# Nanobody edits at a helix and strand surface of replication factor A protein 3

A surface that mixes exposed hydrophobic side chains with charges of both signs poses a double problem: a binder must cover the nonpolar parts without leaving charged groups buried and unpaired. The site on replication factor A protein 3 from Diversisporales was such a surface, formed by a helix, strands and loops. All structures and binding outcomes described here were predicted by computation, and none was measured.

Target sequence: MSDVINKATPRINSTLLSKYRNEVVRLIGRVKESSKNSAVLEASDKGQIRILLSPETILQANKIVEIIGRVRDDHSLQELNTTNFGEEFDLDLYENAVQVAQKYSKLFF

Starting nanobody: EVQLVESGGGLVQAGGSLRLSCVASGIISNFEFAAWYRQPPGNERDWVATIFEDVTRYADSVKGRFTVSRDNAKNTLYLQMNSLEPEDTATYYCWDNDSGIWGQGTLVTVSS

Predicted structure:
């Protein structure tokens, strides 16, 4: 950690939204539904998160996406950038990685 | 500056082998959680393999033929591809969880 010059945006699941209010975070999840300007994703912990999409962003159900976004006060995530991972991504391993990162954050604070 | 650079792609006959490399620079990442994806011409990006700690996982279409590994001394992620088939033709990308970035890709073409 001491050698990293640029901090990575924290990776979260649904239970971490309250911890990161008004911060920019990374979330990988499966699109459950999508409509104009909004979507619902299932995060790695199986929780659902409402995403506020920019006007040009189109998400397809069942796709895995990474959202970089700002956590709003109502725990929705305002999308700043979206990357499509296709239909497969190991969300169970990702959840383990999120938990490990949170454990190391406590150990180094 | 943080970069992932894939290499080792090229043209190979069906049944052949290639080893792809992905080298990280500008960060301390040993590829503890990393993945290979591929994008066939005109198609969406497909998952190929994942490594996390000592666990490896593979897409059904590559199981038994492809092996993901890492070399901590070289800060390098590998994909060993054996028994290549024309359907394996794609641009291959590495992804690293710690940096959150993708490499630029390396093209693999498998001819019959």
């Amino acid at each position: 950690m001491s050698d990293v010059i640029n901090k990575a945006t924290p990776r979260i699941n649904s239970t971490l939204l309250s911890k990161y209010r008004n911060e920019v975070v990374r979330l990988i999840g499966r699109v459950k539904e999508s409509s104009k300007n909004s979507a619902v994703l299932e995060a790695s912990d199986k929780g659902q998160i409402r995403i506020l999409l920019s006007p040009e962003t189109i998400l397809q159900a069942n796709k895995i996406v990474e959202i970089i976004g700002r956590v709003r006060d109502d725990h929705s995530l305002q999308e700043l950038n979206t990357t499509n991972f296709g239909e497969e991504f190991d969300l169970d391993l990702y959840e383990n990685a999120v938990q490990v990162a949170q454990k190391y954050s406590k150990l180094f604070f | 500056e943080v970069q992932l650079v894939e290499s080792g792609g090229g043209l190979v006959q069906a049944g052949g082998s290639l080893r792809l490399s992905c080298v990280a620079s500008g960060i301390i990442s040993n590829f503890e959680f990393a993945a290979w994806y591929r994008q066939p011409p005109g198609n969406e990006r497909d998952w190929v393999a994942t490594i996390f700690e000592d666990v490896t996982r593979y897409a059904d279409s590559v199981k038994g033929r492809f092996t993901v590994s890492r070399d901590n001394a070289k800060n390098t992620l590998y994909l060993q591809m054996n028994s290549l088939e024309p359907e394996d033709t794609a641009t291959y990308y590495c992804w690293d969880n710690d940096s959150g970035i993708w490499g630029q890709g390396t093209l693999v073409t498998v001819s019959s």

Numbering runs sequentially along each chain and follows no antibody scheme. All edits were made in the binder.

In the starting model, binder Phe33 (CDR1) rested against target Phe89 and the helix residues Leu93, Tyr94 and Ala97. Binder Phe52 (CDR2) met the same helix at Leu93, Asn96 and Ala97. In CDR3, Trp95 covered target Ile28, Phe85 and Phe89, while Asn97 hydrogen-bonded to target Arg11. Salt bridges joined binder Arg57 to target Asp90 and binder Glu44 to target Lys63. The framework also took part, with Tyr37 and Trp102 on target Phe85 and Trp47 on target Glu88.

## Round 1: F52A/N97Q/S99D/G100F

F52A/N97Q/S99D/G100F was computed to be unfavorable relative to the starting design. Binder Ala52 lost the helix contacts of the phenylalanine. Gln97 left target Arg11, instead hydrogen-bonding to target Asn96 and touching Ala97, while binder Phe100 settled against Arg11. Binder Asp99 lacked even the serine's faint contact with target Arg26.

The pose shifted. The framework gained packing on target Asn84, Phe85 and Phe89, but binder Phe33 lost target Tyr94 and Ala97, and binder Tyr37 lost its hydrogen bond to the Glu88 backbone. Poorer coverage of the helix may have outweighed the gains. The starting design remained the best design so far.

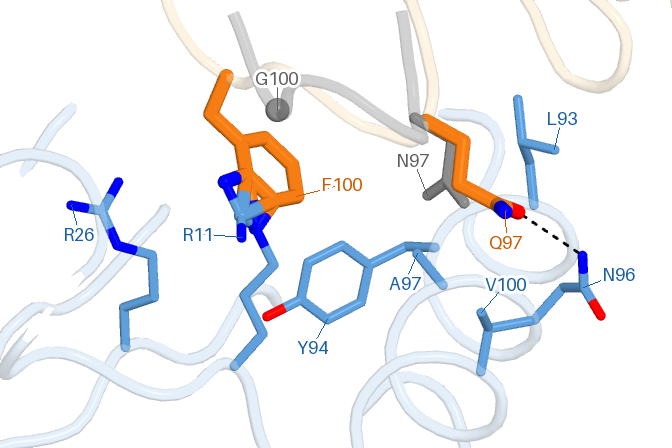
N97Q and G100F near target Arg11, Asn96 and Ala97, with the old binder laid onto the new pose, old side chains in gray, new ones in orange and target residues in blue. Here and below, any dashes link polar atoms that lie close in one sampled model; the discussion ignores those that don't recur across predictions.

## Round 2: N97D

N97D alone was computed to be strongly unfavorable and was dropped. Binder Asn97 had packed against target Arg11 and hydrogen-bonded to it, including through the backbone; with aspartate, no reliable pose emerged. An acid beside an arginine can look attractive, but this position also lay near the target helix, where stripping water from a carboxylate may have cost more than pairing could repay.

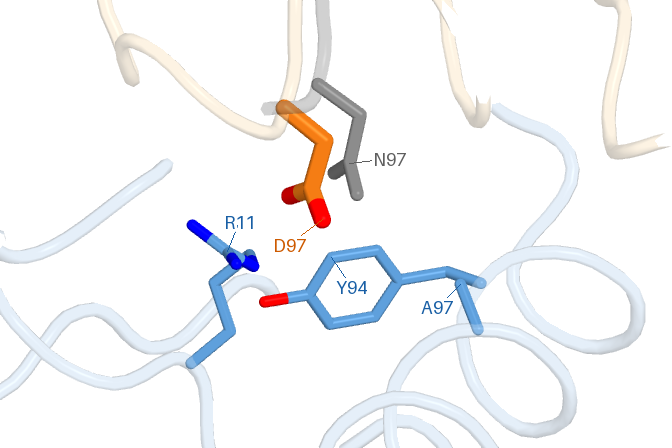
N97D beside target Arg11, Tyr94 and Ala97.

## Round 3: F33I/N97L

The pair F33I/N97L was computed to be strongly unfavorable, and the complex could not be modelled with confidence. Isoleucine replaced the flat ring that had spanned target Phe89, Leu93, Tyr94 and Ala97, while leucine removed the amide beside target Arg11. Either could have been responsible, and neither was kept.

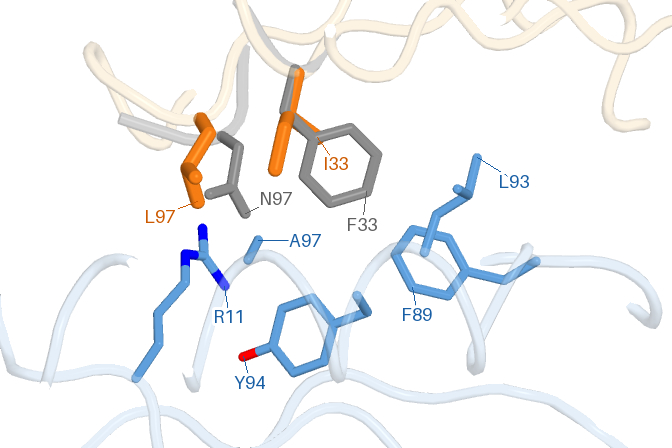
F33I and N97L laid onto the earlier pose, near target Arg11, Phe89, Leu93 and Tyr94.

## Round 4: E32D/F33Y/N97D/G100N

For E32D/F33Y/N97D/G100N, the change was computed to be highly unfavorable, leaving the placement uncertain and the starting design ahead. Binder Glu32 had made no stable contact, and Gly100 had only grazed target Arg11, Arg26 and Glu66. Tyr33 added a hydroxyl to a ring in largely nonpolar surroundings. Because N97D had been damaging by itself, little could be learned about its companions.

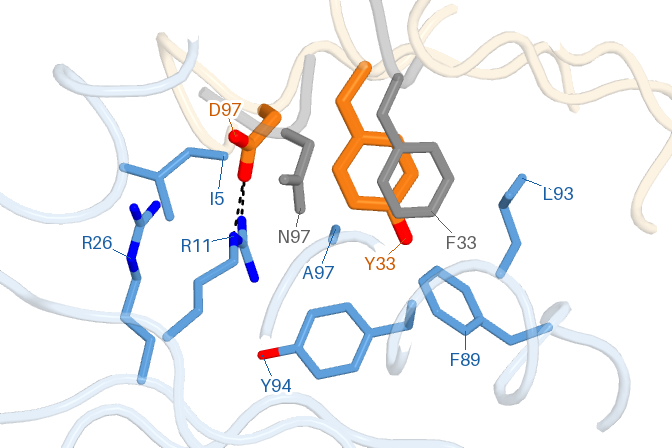
F33Y and N97D among target Arg11, Phe89, Leu93, Tyr94 and Ala97.

## Round 5: F33Y/F52L/N97Q/G100A

F33Y/F52L/N97Q/G100A was computed to be unfavorable by a wide margin and was discarded. No dependable pose was found. Both binder phenylalanines on target Leu93 and Ala97 had been altered, along with the asparagine at target Arg11 and the nearby glycine. Disturbing adjacent contacts together plausibly spoiled the fit to the helix, although no single edit could be blamed.

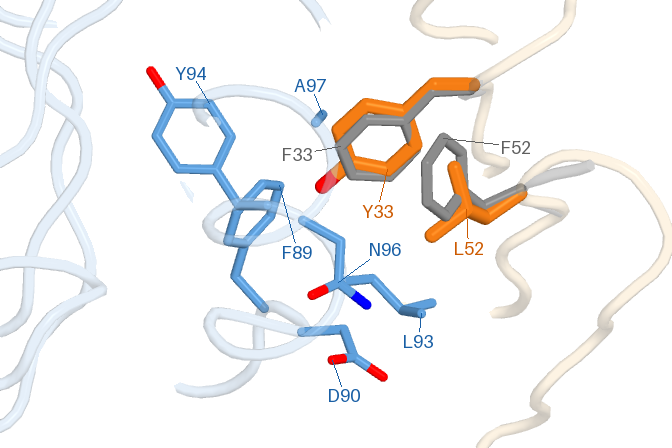
F33Y and F52L laid onto the earlier pose, against target Phe89, Leu93, Asn96 and Ala97.

## Round 6: W95S/D98F

Combining the CDR3 edits W95S/D98F was computed to be strongly unfavorable. The variant had no well-defined placement and was set aside. Serine could cover little of the hydrophobic patch of target Ile28, Phe85 and Phe89 that the tryptophan had occupied. The new ring replaced binder Asp98, which had no lasting target contact, so loss of the indole was the likelier cause.

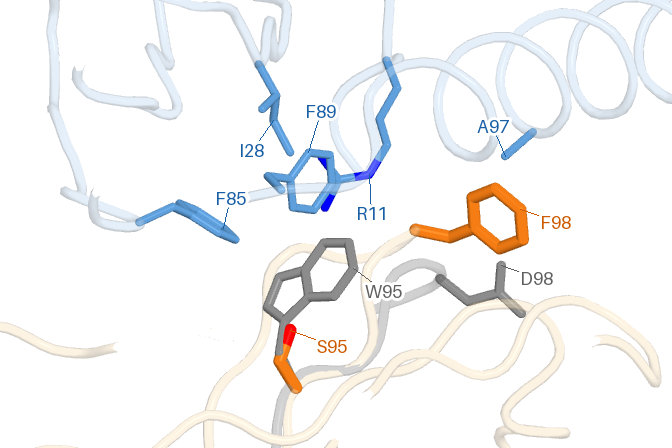
W95S and D98F laid onto the earlier pose, near target Arg11, Ile28, Phe85 and Phe89.

## Round 7: I28L/F33S/R57Y/N97L

I28L/F33S/R57Y/N97L was computed to be very unfavorable, and none of it was retained. Binder Ile28 had not engaged the target consistently. The other edits removed the ring on target Phe89 and the helix, the positive charge facing target Asp90, and the amide beside target Arg11. Without a credible pose, their contributions could not be separated.

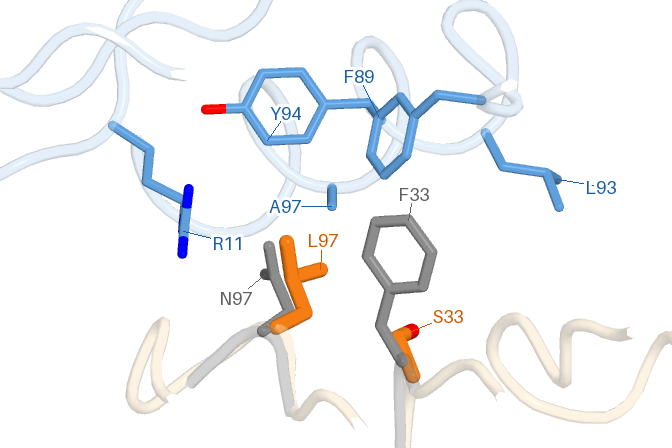
F33S and N97L laid onto the earlier pose, near target Arg11, Phe89, Leu93 and Tyr94.

## Round 8: R57S

The single CDR2 edit R57S was computed to be strongly unfavorable, so the arginine stayed. It had formed a salt bridge with Asp90 in the target loop preceding the helix. Serine is short and neutral, and the variant could not be placed reliably, suggesting that this charge pair helped to position the nanobody.

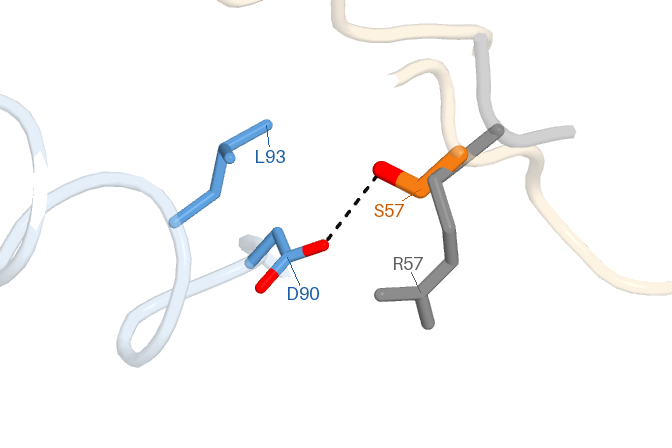
R57S opposite target Asp90 and Leu93.

## Round 9: G100V

G100V, in CDR3, was computed to be unfavorable and was not adopted. The glycine had only brushed target Arg11, Arg26 and Glu66, yet the valine variant gave no trustworthy pose. Those light contacts did not explain the result, though a branched, nonpolar side chain may have suited the charged surroundings or the loop's shape poorly.

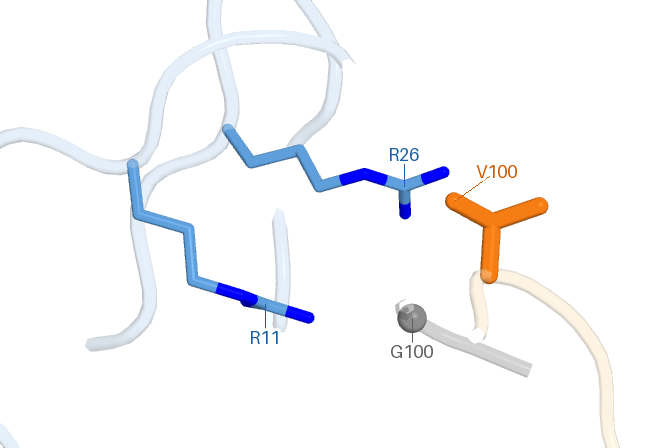
G100V laid onto the earlier pose, beside target Arg11 and Arg26.

## Round 10: F52Y/N97W

F52Y/N97W was computed to be favorable and became the best design so far. Binder Tyr52 preserved the packing on target Leu93, Asn96 and Ala97 and added a hydrogen bond to Asn96. Binder Trp97 gave up one of the asparagine's interactions with target Arg11 but kept the backbone hydrogen bond and packing, while extending onto target Tyr94, Ala97 and Val98.

Elsewhere, binder Gly100 gained a backbone hydrogen bond to target Arg26, and binder Trp95 lost contact with target Ile28. An indole can lie along an arginine and cover nonpolar helix surface at once, which may have helped, but the two edits shared the credit.

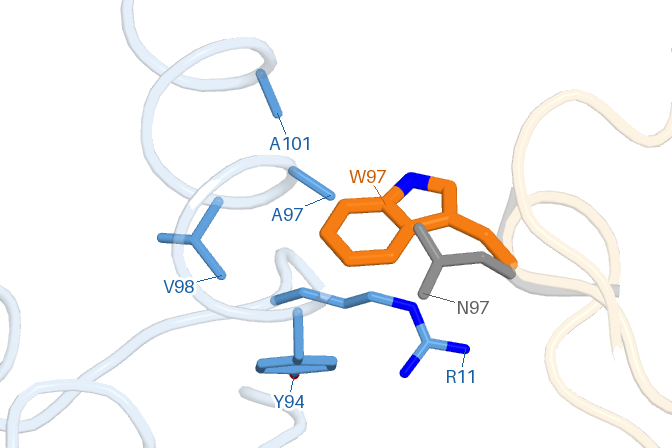
N97W against target Arg11, Tyr94, Ala97, Val98 and Ala101.

## Round 11: E32D/Y52F/W97D/G100N

Against this new reference, E32D/Y52F/W97D/G100N was computed to be strongly unfavorable and was rejected. No convincing pose remained. Binder position 32 had lacked a stable contact, but the set also removed the hydroxyl near target Asn96, changed the glycine bonded to target Arg26, and replaced the indole on the helix with a carboxylate. The result agreed with round 2 without isolating the aspartate.

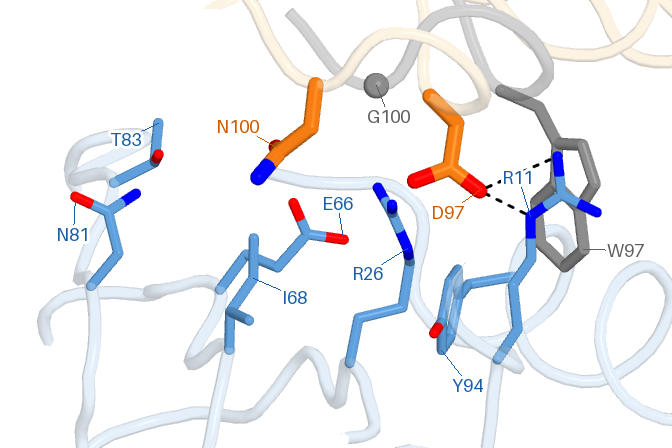
W97D and G100N near target Arg11, Arg26, Glu66 and Tyr94.

## Round 12: W95Y/D96Y

W95Y/D96Y was computed to be highly unfavorable, yielding no secure placement, and the round 10 design stood. Binder Trp95 had covered target Phe85 and Phe89, while binder Asp96 had only skimmed target Arg11. Keeping an aromatic ring was not enough in this pairing: tyrosine may have filled the patch poorly, or the bulky neighbor may have distorted CDR3.

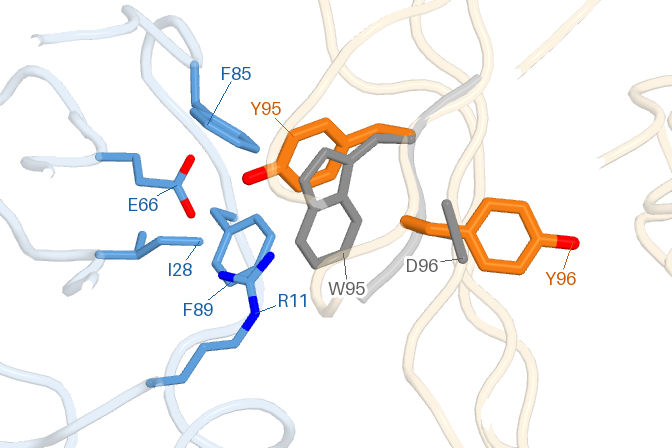
W95Y and D96Y laid onto the earlier pose, near target Arg11, Phe85 and Phe89.

## Round 13: G100D

On its own, G100D was computed to be favorable, and it was carried forward. In place of the glycine's backbone hydrogen bond to target Arg26, the aspartate formed salt bridges with Arg11 and Arg26 and packed against Arg11. These apparently outweighed the nearby like charge of target Glu66 and the loss of binder Trp102's contact with target Thr83. The position could therefore accept a side chain, and charge matching may explain the contrast with valine, although that was tried in a different background.

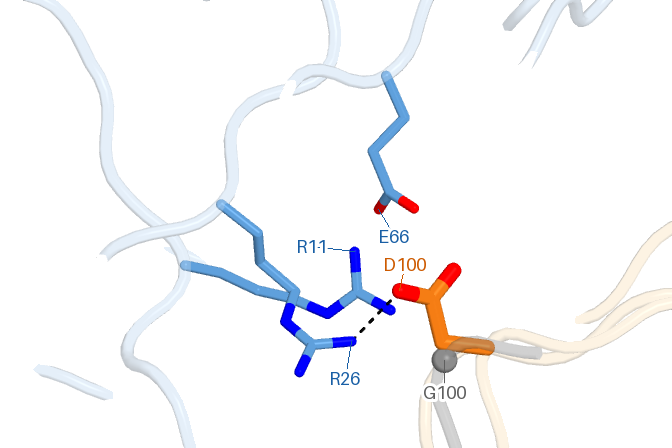
G100D among target Arg11, Arg26 and Glu66.

## Round 14: E53K/D98T/D100G/I101V

E53K/D98T/D100G/I101V was computed to be favorable, making it the best design so far. Restoring binder Gly100 traded the salt bridges for the backbone hydrogen bond to target Arg26 and removed the acid near target Glu66. Binder Lys53 lightly touched target Asn96 and Val100, where the glutamate had made no stable contact. Binder Thr98 and Val101, like their predecessors, had no persistent partner, while binder Tyr52 gained a hydrogen bond to the target Ala97 backbone.

The contacts only partly explained the gain. Reduced negative charge near an acid-rich target surface may have helped, but the combined result did not show that glycine itself was preferable to aspartate.

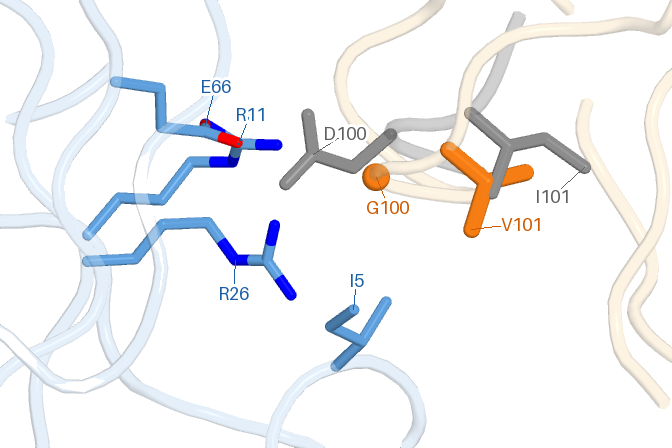
D100G and I101V near target Arg11, Arg26 and Glu66.

## Round 15: Y52T/R57I/D96E/G100D

Y52T/R57I/D96E/G100D was computed to be strongly unfavorable and was not kept; its pose was unresolved. Threonine removed the ring and its hydrogen bonds on the helix. Isoleucine replaced binder Arg57, which by then bridged target Asp90 and Asp92 and packed on Leu93. Binder Asp96 had made only a glancing contact with target Arg11, and G100D had been favorable earlier, so the CDR2 edits were the likelier causes.

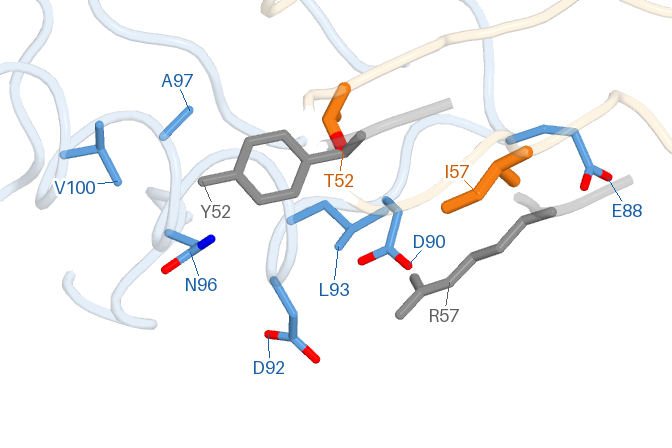
Y52T and R57I facing target Asp90, Asp92, Leu93, Asn96 and Ala97.

## Round 16: Y52L

Y52L was computed to be unfavorable by a large margin, and tyrosine was retained. Leucine still packed on target Leu93 and Asn96, but lost the packing on target Ala97 and the hydrogen bonds to Asn96 and the Ala97 backbone. Binder Thr50 also lost its hydrogen bond and packing with target Asp90, and binder Arg57 its salt bridge with Asp92. The tyrosine thus seemed to support neighboring CDR2 contacts as well as its own.

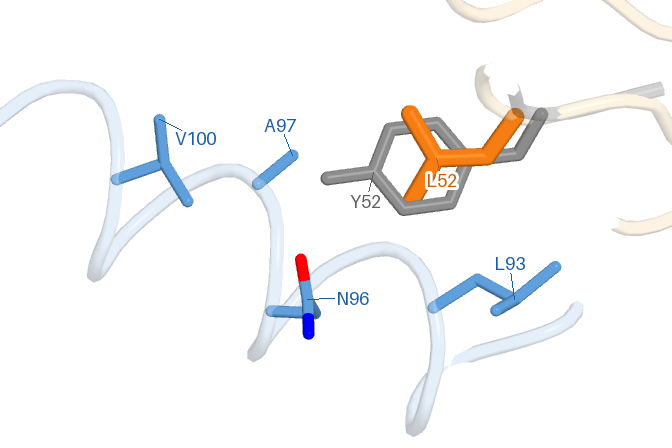
Y52L against target Leu93, Asn96, Ala97 and Val100.

## What the predictions favored at this site

The best design overall came from round 14 and carried F52Y/E53K/N97W/D98T/I101V. It had a confidently modelled interface and was computed to be far more favorable than the start.

Final nanobody: EVQLVESGGGLVQAGGSLRLSCVASGIISNFEFAAWYRQPPGNERDWVATIYKDVTRYADSVKGRFTVSRDNAKNTLYLQMNSLEPEDTATYYCWDWTSGVWGQGTLVTVSS

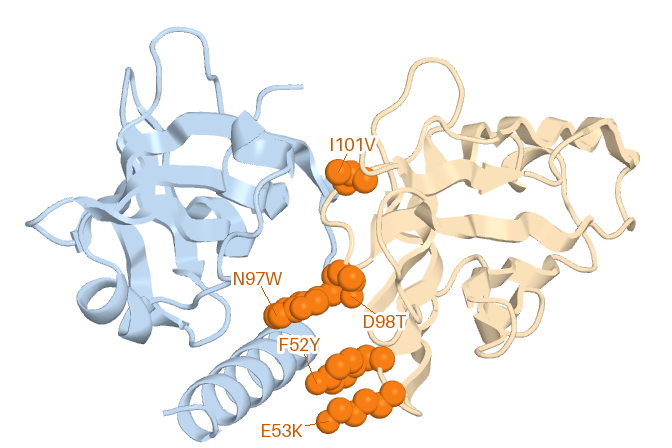
The whole final complex, with the target in pale blue, the binder in pale orange and side chains that differ from the start as orange spheres.

The predictions favored broad aromatic coverage of the target's nonpolar surface. Binder Phe33 and Trp95 covered the region around target Phe89, with framework Tyr37 and Trp102 on Phe85. Along the helix, the preferred pair was a hydrogen-bonding tyrosine at binder position 52 and a tryptophan at 97 reaching from target Arg11 to Val98. Every variant that replaced Phe33 or Trp95 fared much worse, though always alongside other edits.

Charge was favored in specific places. Binder Arg57 suited target Asp90 and Asp92, and binder Glu44 remained paired with target Lys63. Binder position 100 accommodated either glycine, bonding through its backbone, or aspartate, pairing with target Arg11 and Arg26. The single edits argued most directly against leucine at binder position 52, serine at 57, aspartate at 97 and valine at 100.